# Nanobody design against a bacterial DinB-like domain-containing protein

The target was a bacterial DinB-like domain-containing protein.

Target sequence: MLKRPSSEEYNPYFTGYISLVPEGNVTEHIASQLQVTTDLLSSLTDNEAVYRYAPEKWSLKEVIGHVTDTERVMSYRLLRISRGDTTPLPGFDQDELMKGAQYHEWSVSDLLQDYAAVRRATLTLLRGIPEEAWLRTGTVSDRNCSARALAYIIAGHELHHLNVIREKYLPATV

Starting nanobody, numbered sequentially along the chain: QVQLVESGGGLVQVGGSLRLSCVVSGSTFSGKLVGWYRQAPGKRREMVADITAADLAYYAGSVKGRFTISRDNAKKTSYLQMNNVKPEDTGVYYCRLFSWNSYWGQGTQVTVSS

In silico complex, binder last:
Amino acid sequence: MLKRPSSEEYNPYFTGYISLVPEGNVTEHIASQLQVTTDLLSSLTDNEAVYRYAPEKWSLKEVIGHVTDTERVMSYRLLRISRGDTTPLPGFDQDELMKGAQYHEWSVSDLLQDYAAVRRATLTLLRGIPEEAWLRTGTVSDRNCSARALAYIIAGHELHHLNVIREKYLPATV
Amino acid sequence: QVQLVESGGGLVQVGGSLRLSCVVSGSTFSGKLVGWYRQAPGKRREMVADITAADLAYYAGSVKGRFTISRDNAKKTSYLQMNNVKPEDTGVYYCRLFSWNSYWGQGTQVTVSS
Repeated sequence: MLKRPSSEEYNPYFTGYISLVPEGNVTEHIASQLQVTTDLLSSLTDNEAVYRYAPEKWSLKEVIGHVTDTERVMSYRLLRISRGDTTPLPGFDQDELMKGAQYHEWSVSDLLQDYAAVRRATLTLLRGIPEEAWLRTGTVSDRNCSARALAYIIAGHELHHLNVIREKYLPATV
Repeated sequence: QVQLVESGGGLVQVGGSLRLSCVVSGSTFSGKLVGWYRQAPGKRREMVADITAADLAYYAGSVKGRFTISRDNAKKTSYLQMNNVKPEDTGVYYCRLFSWNSYWGQGTQVTVSS
């Protein structure tokens, strides 16, 4: 079972995400979160999903897309780092990615289909990672980042956004 | 556009104190991590201190107990208080703002003299 990364294995910015991940096998958490997210969101209508709880905040559609975008980036980093690639990797600007995405034009069904496809690709990637490779460390945005820290970030970042969805978006759709 | 401006650098005697400031413009500040890095001549840039949006501070071992990082979200400013400075603290100090991507300042020179 993967051990939780130590604080030296990731940028402290991610502490709030990693701390949300429950004890146990992080890959099993990532797998089970697919169903949790799908069950939570599958009954939303497109009209409900354009809601923003404040003028400057993303719509619910955009939050779903952002979770998917972030997983794509984290799994790409995880692929390279777990394979021993020490090439320094860049950060990304989530607002610039959102501007180019046009998720407001997507249906909830298409957003969840994309989310599930990305998650399934992540899970097959994780299954192929040998035990020793999880400890490998690379450089992301000039900071250490281990392969296992990236798995914890995938899980915890989604949990963060699920909490925001439950607290800020779903009450207003009733 | 995001801009970070460091100030407060200069000459300081061994054992002395200096306070660096980093003012951020063109971006939100309160939800982001702020870091201080330094680069001595001929060496790679190294982390000195980080402060998270939740005010949790992290320090390199070489400065722990001597330096203090802080932030003032209303002023979009981070401070690095450098106490009991040593010759190895000499270098250019850079401010970093991080939220999935990094923005860097131009740096401020700190020179520790004996």

All structures and binding outcomes here were computed, and none was checked by experiment.

Step 1. The predicted effect of D50G+T52S+S99G on affinity was severely detrimental, so the starting design remained the current lead. Binder Asp50 had formed a salt bridge with target Arg143 and, like binder Thr52, rested against target Pro12. Binder Ser99 had hydrogen-bonded to target Tyr13. The variant could not be placed reliably on the target. Trimming three contacting side chains probably removed too much, though no single swap could be blamed.

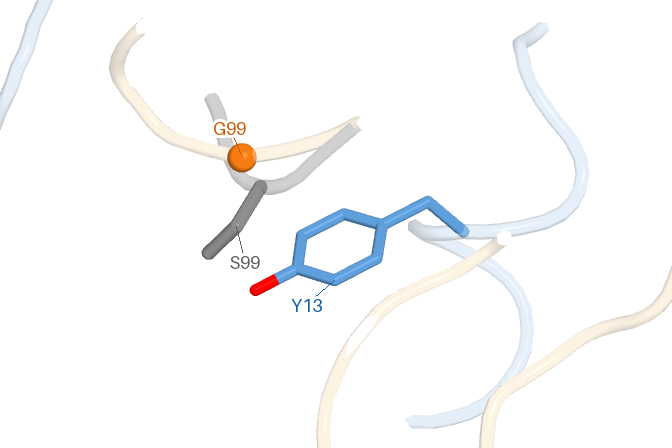
S99G laid onto the earlier pose, with the old side chain in gray, the new residue in orange and target Tyr13 in blue. The close-ups each come from a single predicted structure, whose polar contacts are dashed; only those that persist from model to model count as bonds in the text.

Step 2. The F98W variant was predicted to be a weaker binder than the current lead. Phe98, in the binder's CDR3, had lain against target Asn11, Tyr13, Phe14 and Ser141, whereas tryptophan met only target Ser141 and Arg143. Binder Arg96 traded its hydrogen bond to the target's Ser141 backbone for a salt bridge with target Asp142, and binder Ser99 lost its bond to target Tyr13. The larger ring apparently did not fit where phenylalanine had sat.

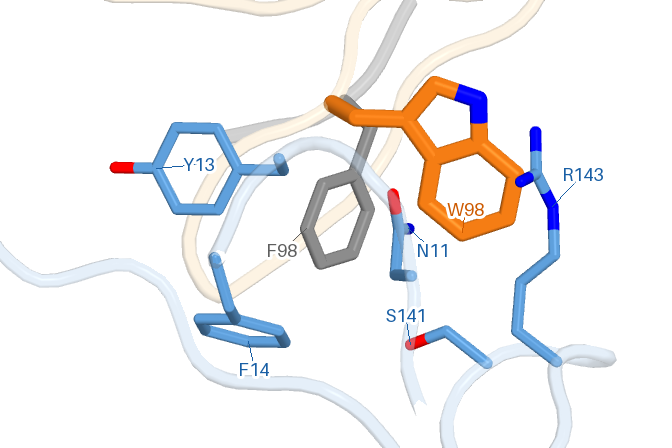
F98W with target Asn11, Tyr13, Phe14, Ser141 and Arg143.

Step 3. F98Y was modelled as a large impairment relative to the current lead. No dependable binding pose emerged, although the swap added just a hydroxyl. That polar group may have lacked room or a partner near target Tyr13 and Phe14. Together with step 2, this suggested a site with little tolerance for anything larger than phenylalanine.

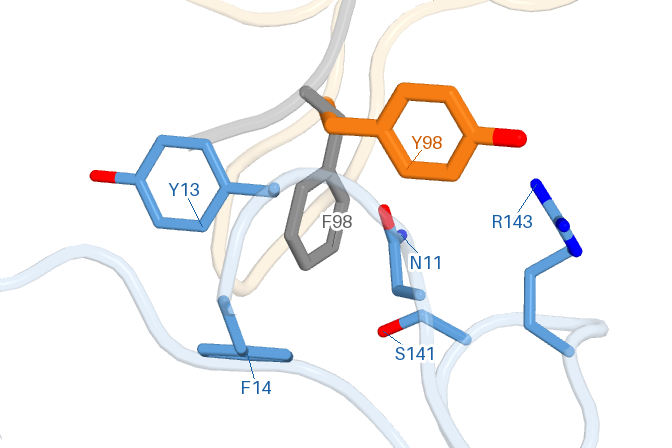
F98Y laid onto the earlier pose, near target Asn11, Tyr13, Phe14, Ser141 and Arg143.

Step 4. For the W100H variant, binding was expected to be far weaker than the current lead's. Trp100 in CDR3 had contacted target Tyr13, Phe14, Tyr17, Thr70, Met74, Phe92, Ile153 and His157, with hydrogen bonds to Tyr13 and Gln94. Histidine kept the backbone hydrogen bond to target Phe92 but reached only that residue, Tyr13 and Phe14. A small, polar ring probably left this largely hydrophobic pocket underfilled.

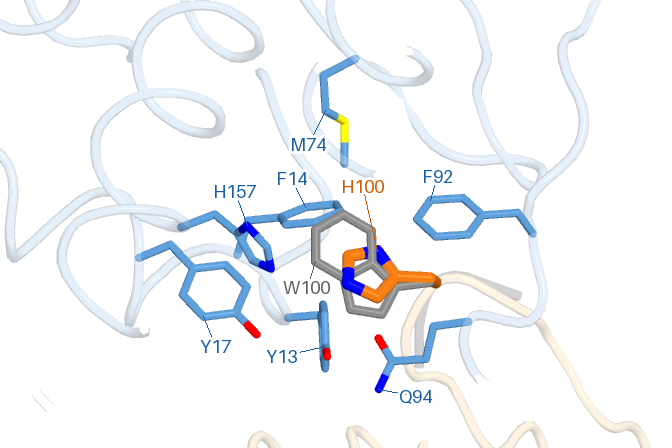
W100H among target Tyr13, Phe14, Tyr17, Met74, Phe92, Gln94 and His157.

Step 5. Of the current lead and the L33F variant, the better predicted binder was the lead, by a wide margin. Leu33 in CDR1 had nestled against target Pro12 and Tyr13. With phenylalanine there, the binder's position became uncertain, perhaps because the bulkier, rigid ring crowded those two residues.

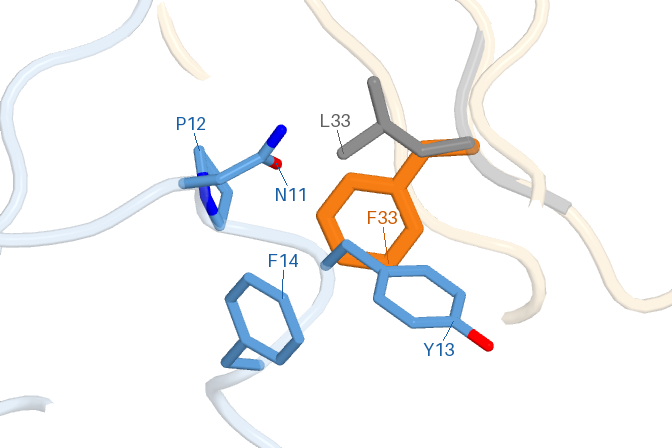
L33F laid onto the earlier pose, beside target Asn11, Pro12, Tyr13 and Phe14.

Step 6. The computed effect of L56E on affinity was beneficial, and the variant became the current lead. Neither leucine nor glutamate at this CDR2 position made lasting contact with the target, so the contacts did not explain the gain. A longer-range effect of the added negative charge was one possibility.

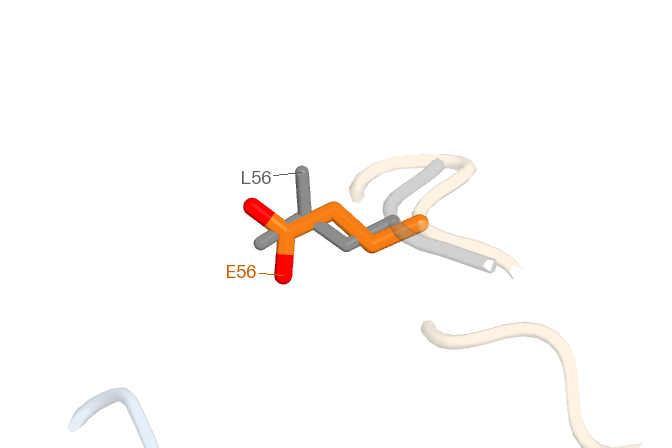
L56E, with no target residue close enough to be drawn.

Step 7. The Y58N variant was predicted to bind much more weakly than the current lead. Tyr58 in CDR2 had leaned on target Pro12, and with asparagine the complex had no trustworthy arrangement. Aromatic rings pair well with proline, and a short amide probably could not supply the same surface.

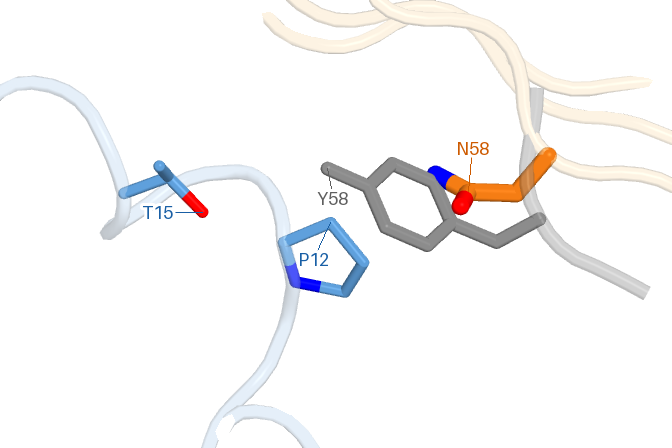
Y58N with target Pro12 and Thr15.

Step 8. L33Y came out as a severe impairment of predicted binding compared with the current lead. As in step 5, replacing the leucine that touched target Pro12 and Tyr13 left the binder without a credible pose. Both aromatic swaps fared badly, which pointed to ring size or shape more than to the hydroxyl.

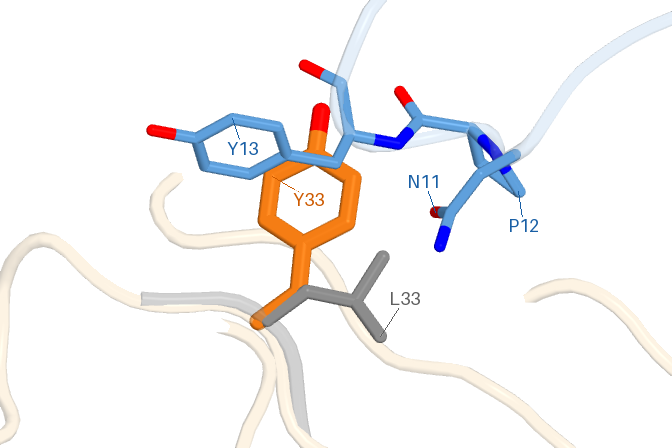
L33Y laid onto the earlier pose, beside target Asn11, Pro12 and Tyr13.

Step 9. For T52K+S99R+N101K, expected binding was far below the current lead's. Binder Lys52 exchanged threonine's contact with target Pro12 for a hydrogen bond to the target's Tyr13 backbone, while binder Arg99 stayed against that tyrosine. Binder Lys101 lay along target Gly91, Phe92 and Asp93 but lacked asparagine's backbone hydrogen bond to Phe92. Binder Arg96 also lost its bond to target Ser141. The lost bonds may have mattered, as may three new positive charges that found no salt bridge, but the swaps were not tested separately.

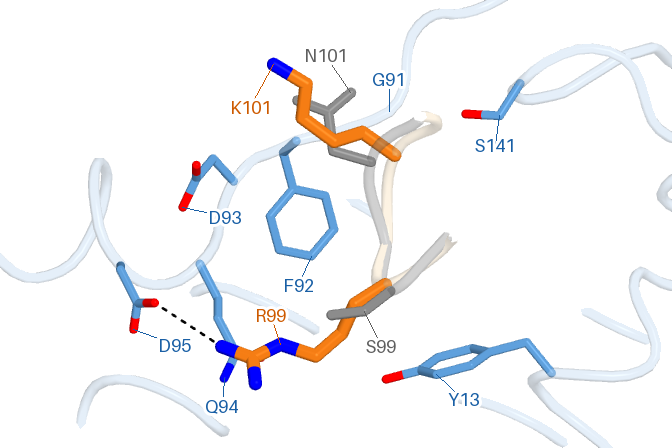
N101K and S99R with target Tyr13, Gly91, Phe92, Asp93, Gln94, Asp95 and Ser141.

Step 10. Between the current lead and the W100F variant, neither was the better predicted binder, and the lead was kept. Phenylalanine retained target Tyr13, Phe14, Tyr17, Thr70, Met74 and Phe92, including the backbone hydrogen bond. It lost target Ile153 and His157 and touched Gln94 without bonding to it. Set beside histidine, this suggested that hydrophobic filling mattered more than tryptophan's side-chain hydrogen bond.

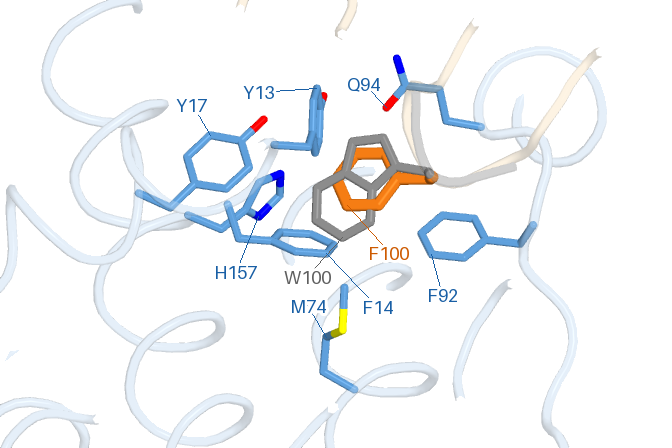
W100F among target Tyr13, Phe14, Tyr17, Met74, Phe92, Gln94 and His157.

Step 11. The modelled effect of D50W on the current lead's affinity was strongly detrimental. The swap removed the CDR2 carboxylate that had paired with target Arg143, and no convincing complex was found. Loss of the salt bridge was a likely cause, possibly compounded by tryptophan's bulk.

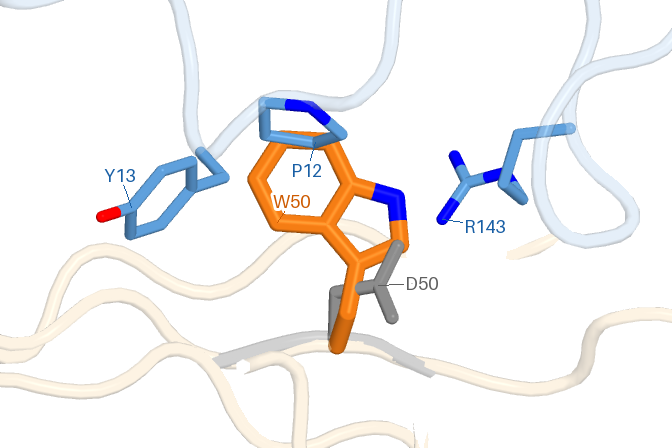
D50W laid onto the earlier pose, near target Pro12, Tyr13 and Arg143.

Step 12. The G31L+Y58E+S99T variant was a far weaker predicted binder than the current lead. Binder Gly31 in CDR1 had only grazed target Tyr13, while binder Tyr58 and Ser99 had sat against target Pro12 and Tyr13, respectively. The new pose was too uncertain to interpret. Losing the ring at position 58 echoed step 7, although the other swaps could also have contributed.

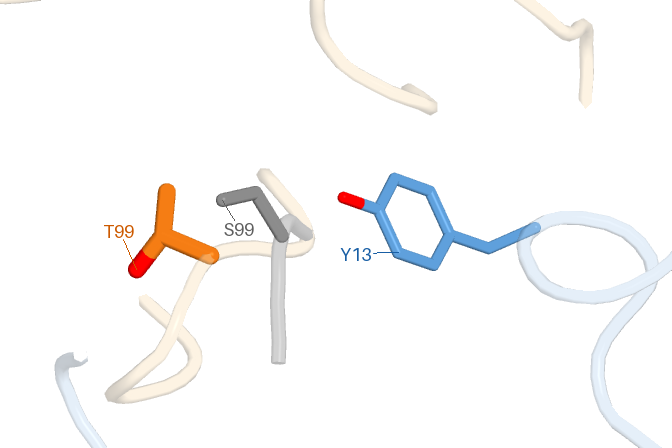
S99T laid onto the earlier pose, beside target Tyr13.

Step 13. S99D was a predicted improvement on the current lead and was carried forward alongside L56E. Serine had rested against target Tyr13, whereas aspartate only brushed target Tyr13, Phe92 and Gln94. Binder Trp100 also lost its hydrogen bond to target Gln94. These lighter contacts offered no clear reason for the gain.

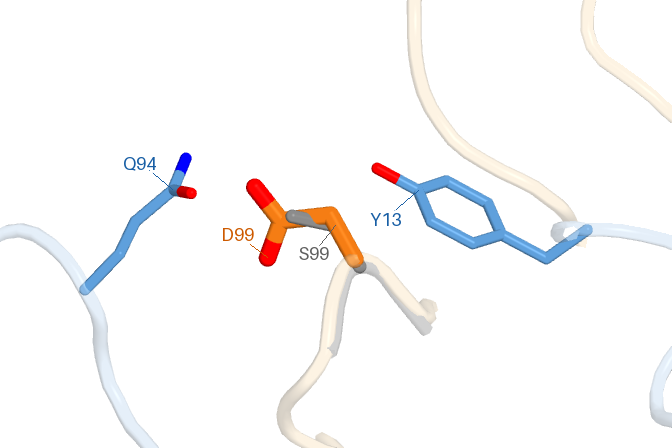
S99D with target Tyr13 and Gln94.

Step 14. For the K32Y variant, binding was expected to be on par with the current lead's, and the swap was not kept. Neither side chain at this CDR1 position engaged the target consistently, which probably explained why it accepted a tyrosine when neighbouring position 33 had not.

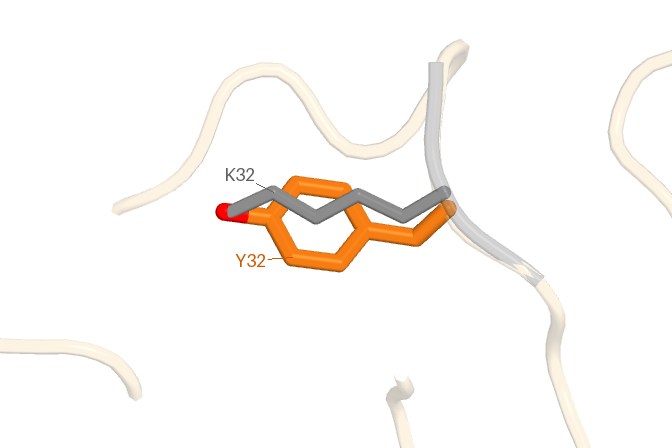
K32Y, with no target residue near enough to be shown.

Step 15. Of the current lead and T52N+W100F+Y103W, the better predicted binder was the variant, which took over as lead. Binder Asn52 kept the contact with target Pro12. Binder Phe100 gave up target Ile153 and a hydrogen bond to Tyr13 but added target His66 and Gln94. In CDR3, Trp103 lost tyrosine's hydrogen bond to target Asp93 and found no stable replacement. Elsewhere, binder Arg96 gained a salt bridge with target Asp142 and no longer sat close to the like-charged target Arg143, which binder Phe98 now touched. Better charge pairing may have helped, but no one swap could be credited, and W100F alone had been neutral in an earlier lead.

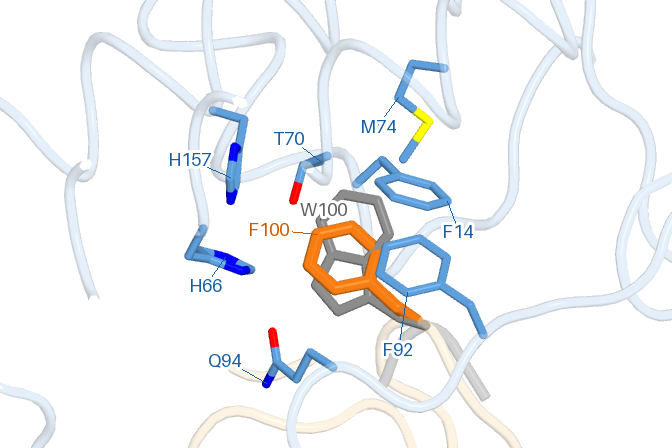
W100F among target Phe14, His66, Thr70, Met74, Phe92, Gln94 and His157.

Step 16. No appreciable effect on affinity was expected from Y58F, and the current lead stood. Phenylalanine lay against target Pro12 as tyrosine had. Given the poor showing of the variants with asparagine or glutamate here, the ring seemed to be the useful part and the hydroxyl dispensable.

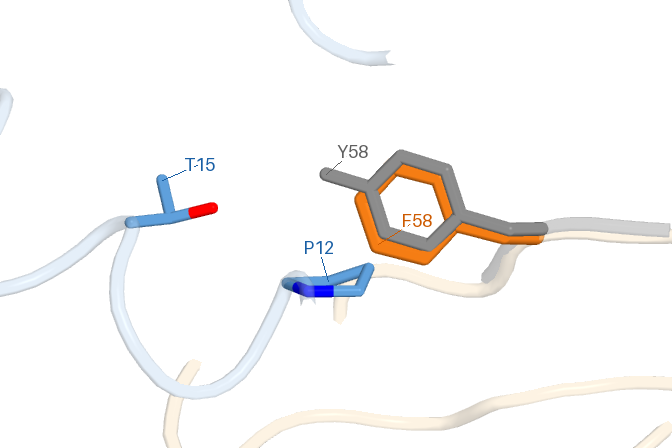
Y58F with target Pro12 and Thr15.

Step 17. The N101Q variant was modelled as a weaker binder than the current lead. Glutamine in CDR3 still touched target Phe92 and Asp93 and gained a hydrogen bond to Asp93, but the backbone bond to Phe92 disappeared. So did the links from binder Tyr37 to target Arg143 and from binder Arg96 to target Asp142, although binder Tyr58 gained a bond to target Thr15. The longer side chain may have displaced the loop, consistent with the loss of the same backbone bond when lysine was present in step 9.

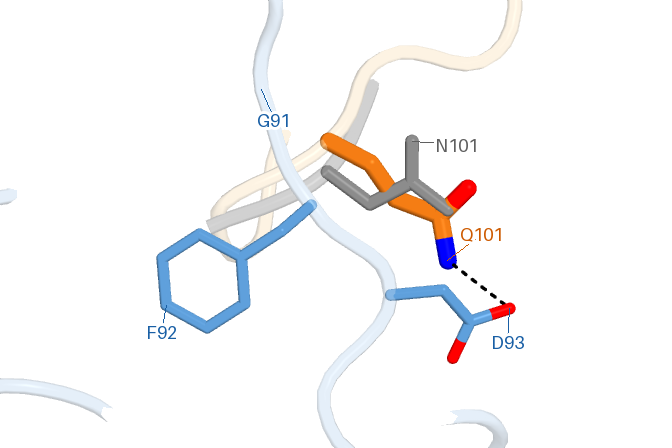
N101Q with target Gly91, Phe92 and Asp93.

Step 18. D50K was computed to be a major impairment relative to the current lead. It put a positive charge where aspartate had paired with target Arg143, and the binder could no longer be positioned with confidence. Repulsion may have contributed, but the missing salt bridge was common to the glycine, tryptophan and lysine variants.

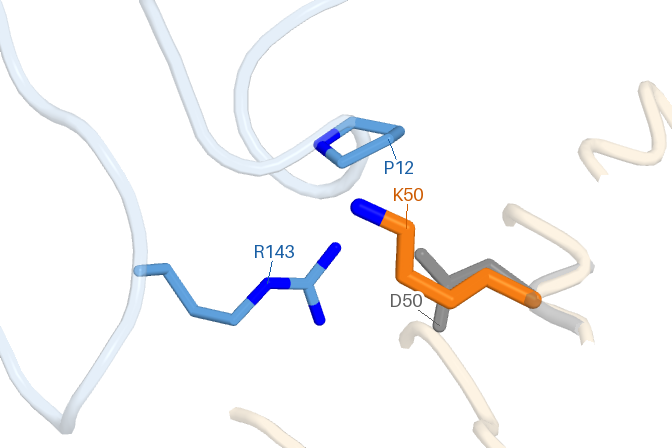
D50K laid onto the earlier pose, near target Pro12 and Arg143.

The best design overall came from step 15 and carried T52N+L56E+S99D+W100F+Y103W. It was predicted to bind far better than the starting nanobody, with a confidently modelled interface.

Final sequence: QVQLVESGGGLVQVGGSLRLSCVVSGSTFSGKLVGWYRQAPGKRREMVADINAADEAYYAGSVKGRFTISRDNAKKTSYLQMNNVKPEDTGVYYCRLFDFNSWWGQGTQVTVSS

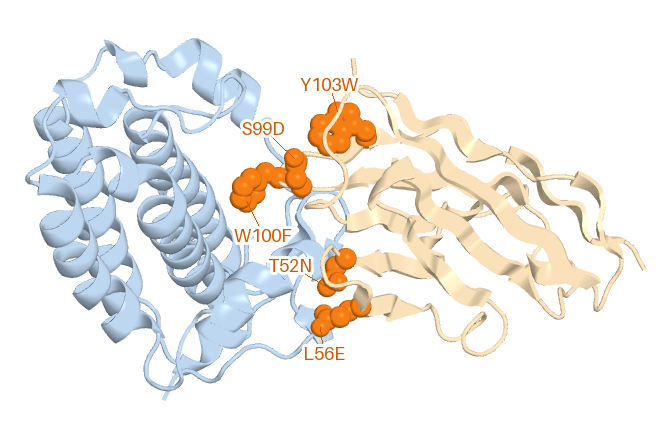
The whole final complex, with the target in pale blue, the binder in pale orange and the side chains changed from the start as orange spheres.

The predictions favored a large hydrophobic ring at binder position 100, in the pocket lined by target Tyr13, Phe14, Tyr17, Met74 and Phe92. Phenylalanine and tryptophan both served, while histidine did not. Next to it, asparagine was preferred at position 101, where the backbone bonded to target Phe92. Around target Pro12 and Tyr13, the favored binder residues were leucine at 33 and tyrosine or phenylalanine at 58. Target Arg143 was met by binder Asp50, Phe98 and the framework's Tyr37, while binder Arg96 engaged target Ser141 and Asp142.

Acidic side chains at binder positions 56 and 99 were also favored, for reasons the contacts did not reveal, and Asn52 and Trp103 were supported only in combination with Phe100. The predictions argued against removing the acid at binder position 50 or the ring at 58, putting an aromatic ring at 33, enlarging Phe98 and lengthening Asn101.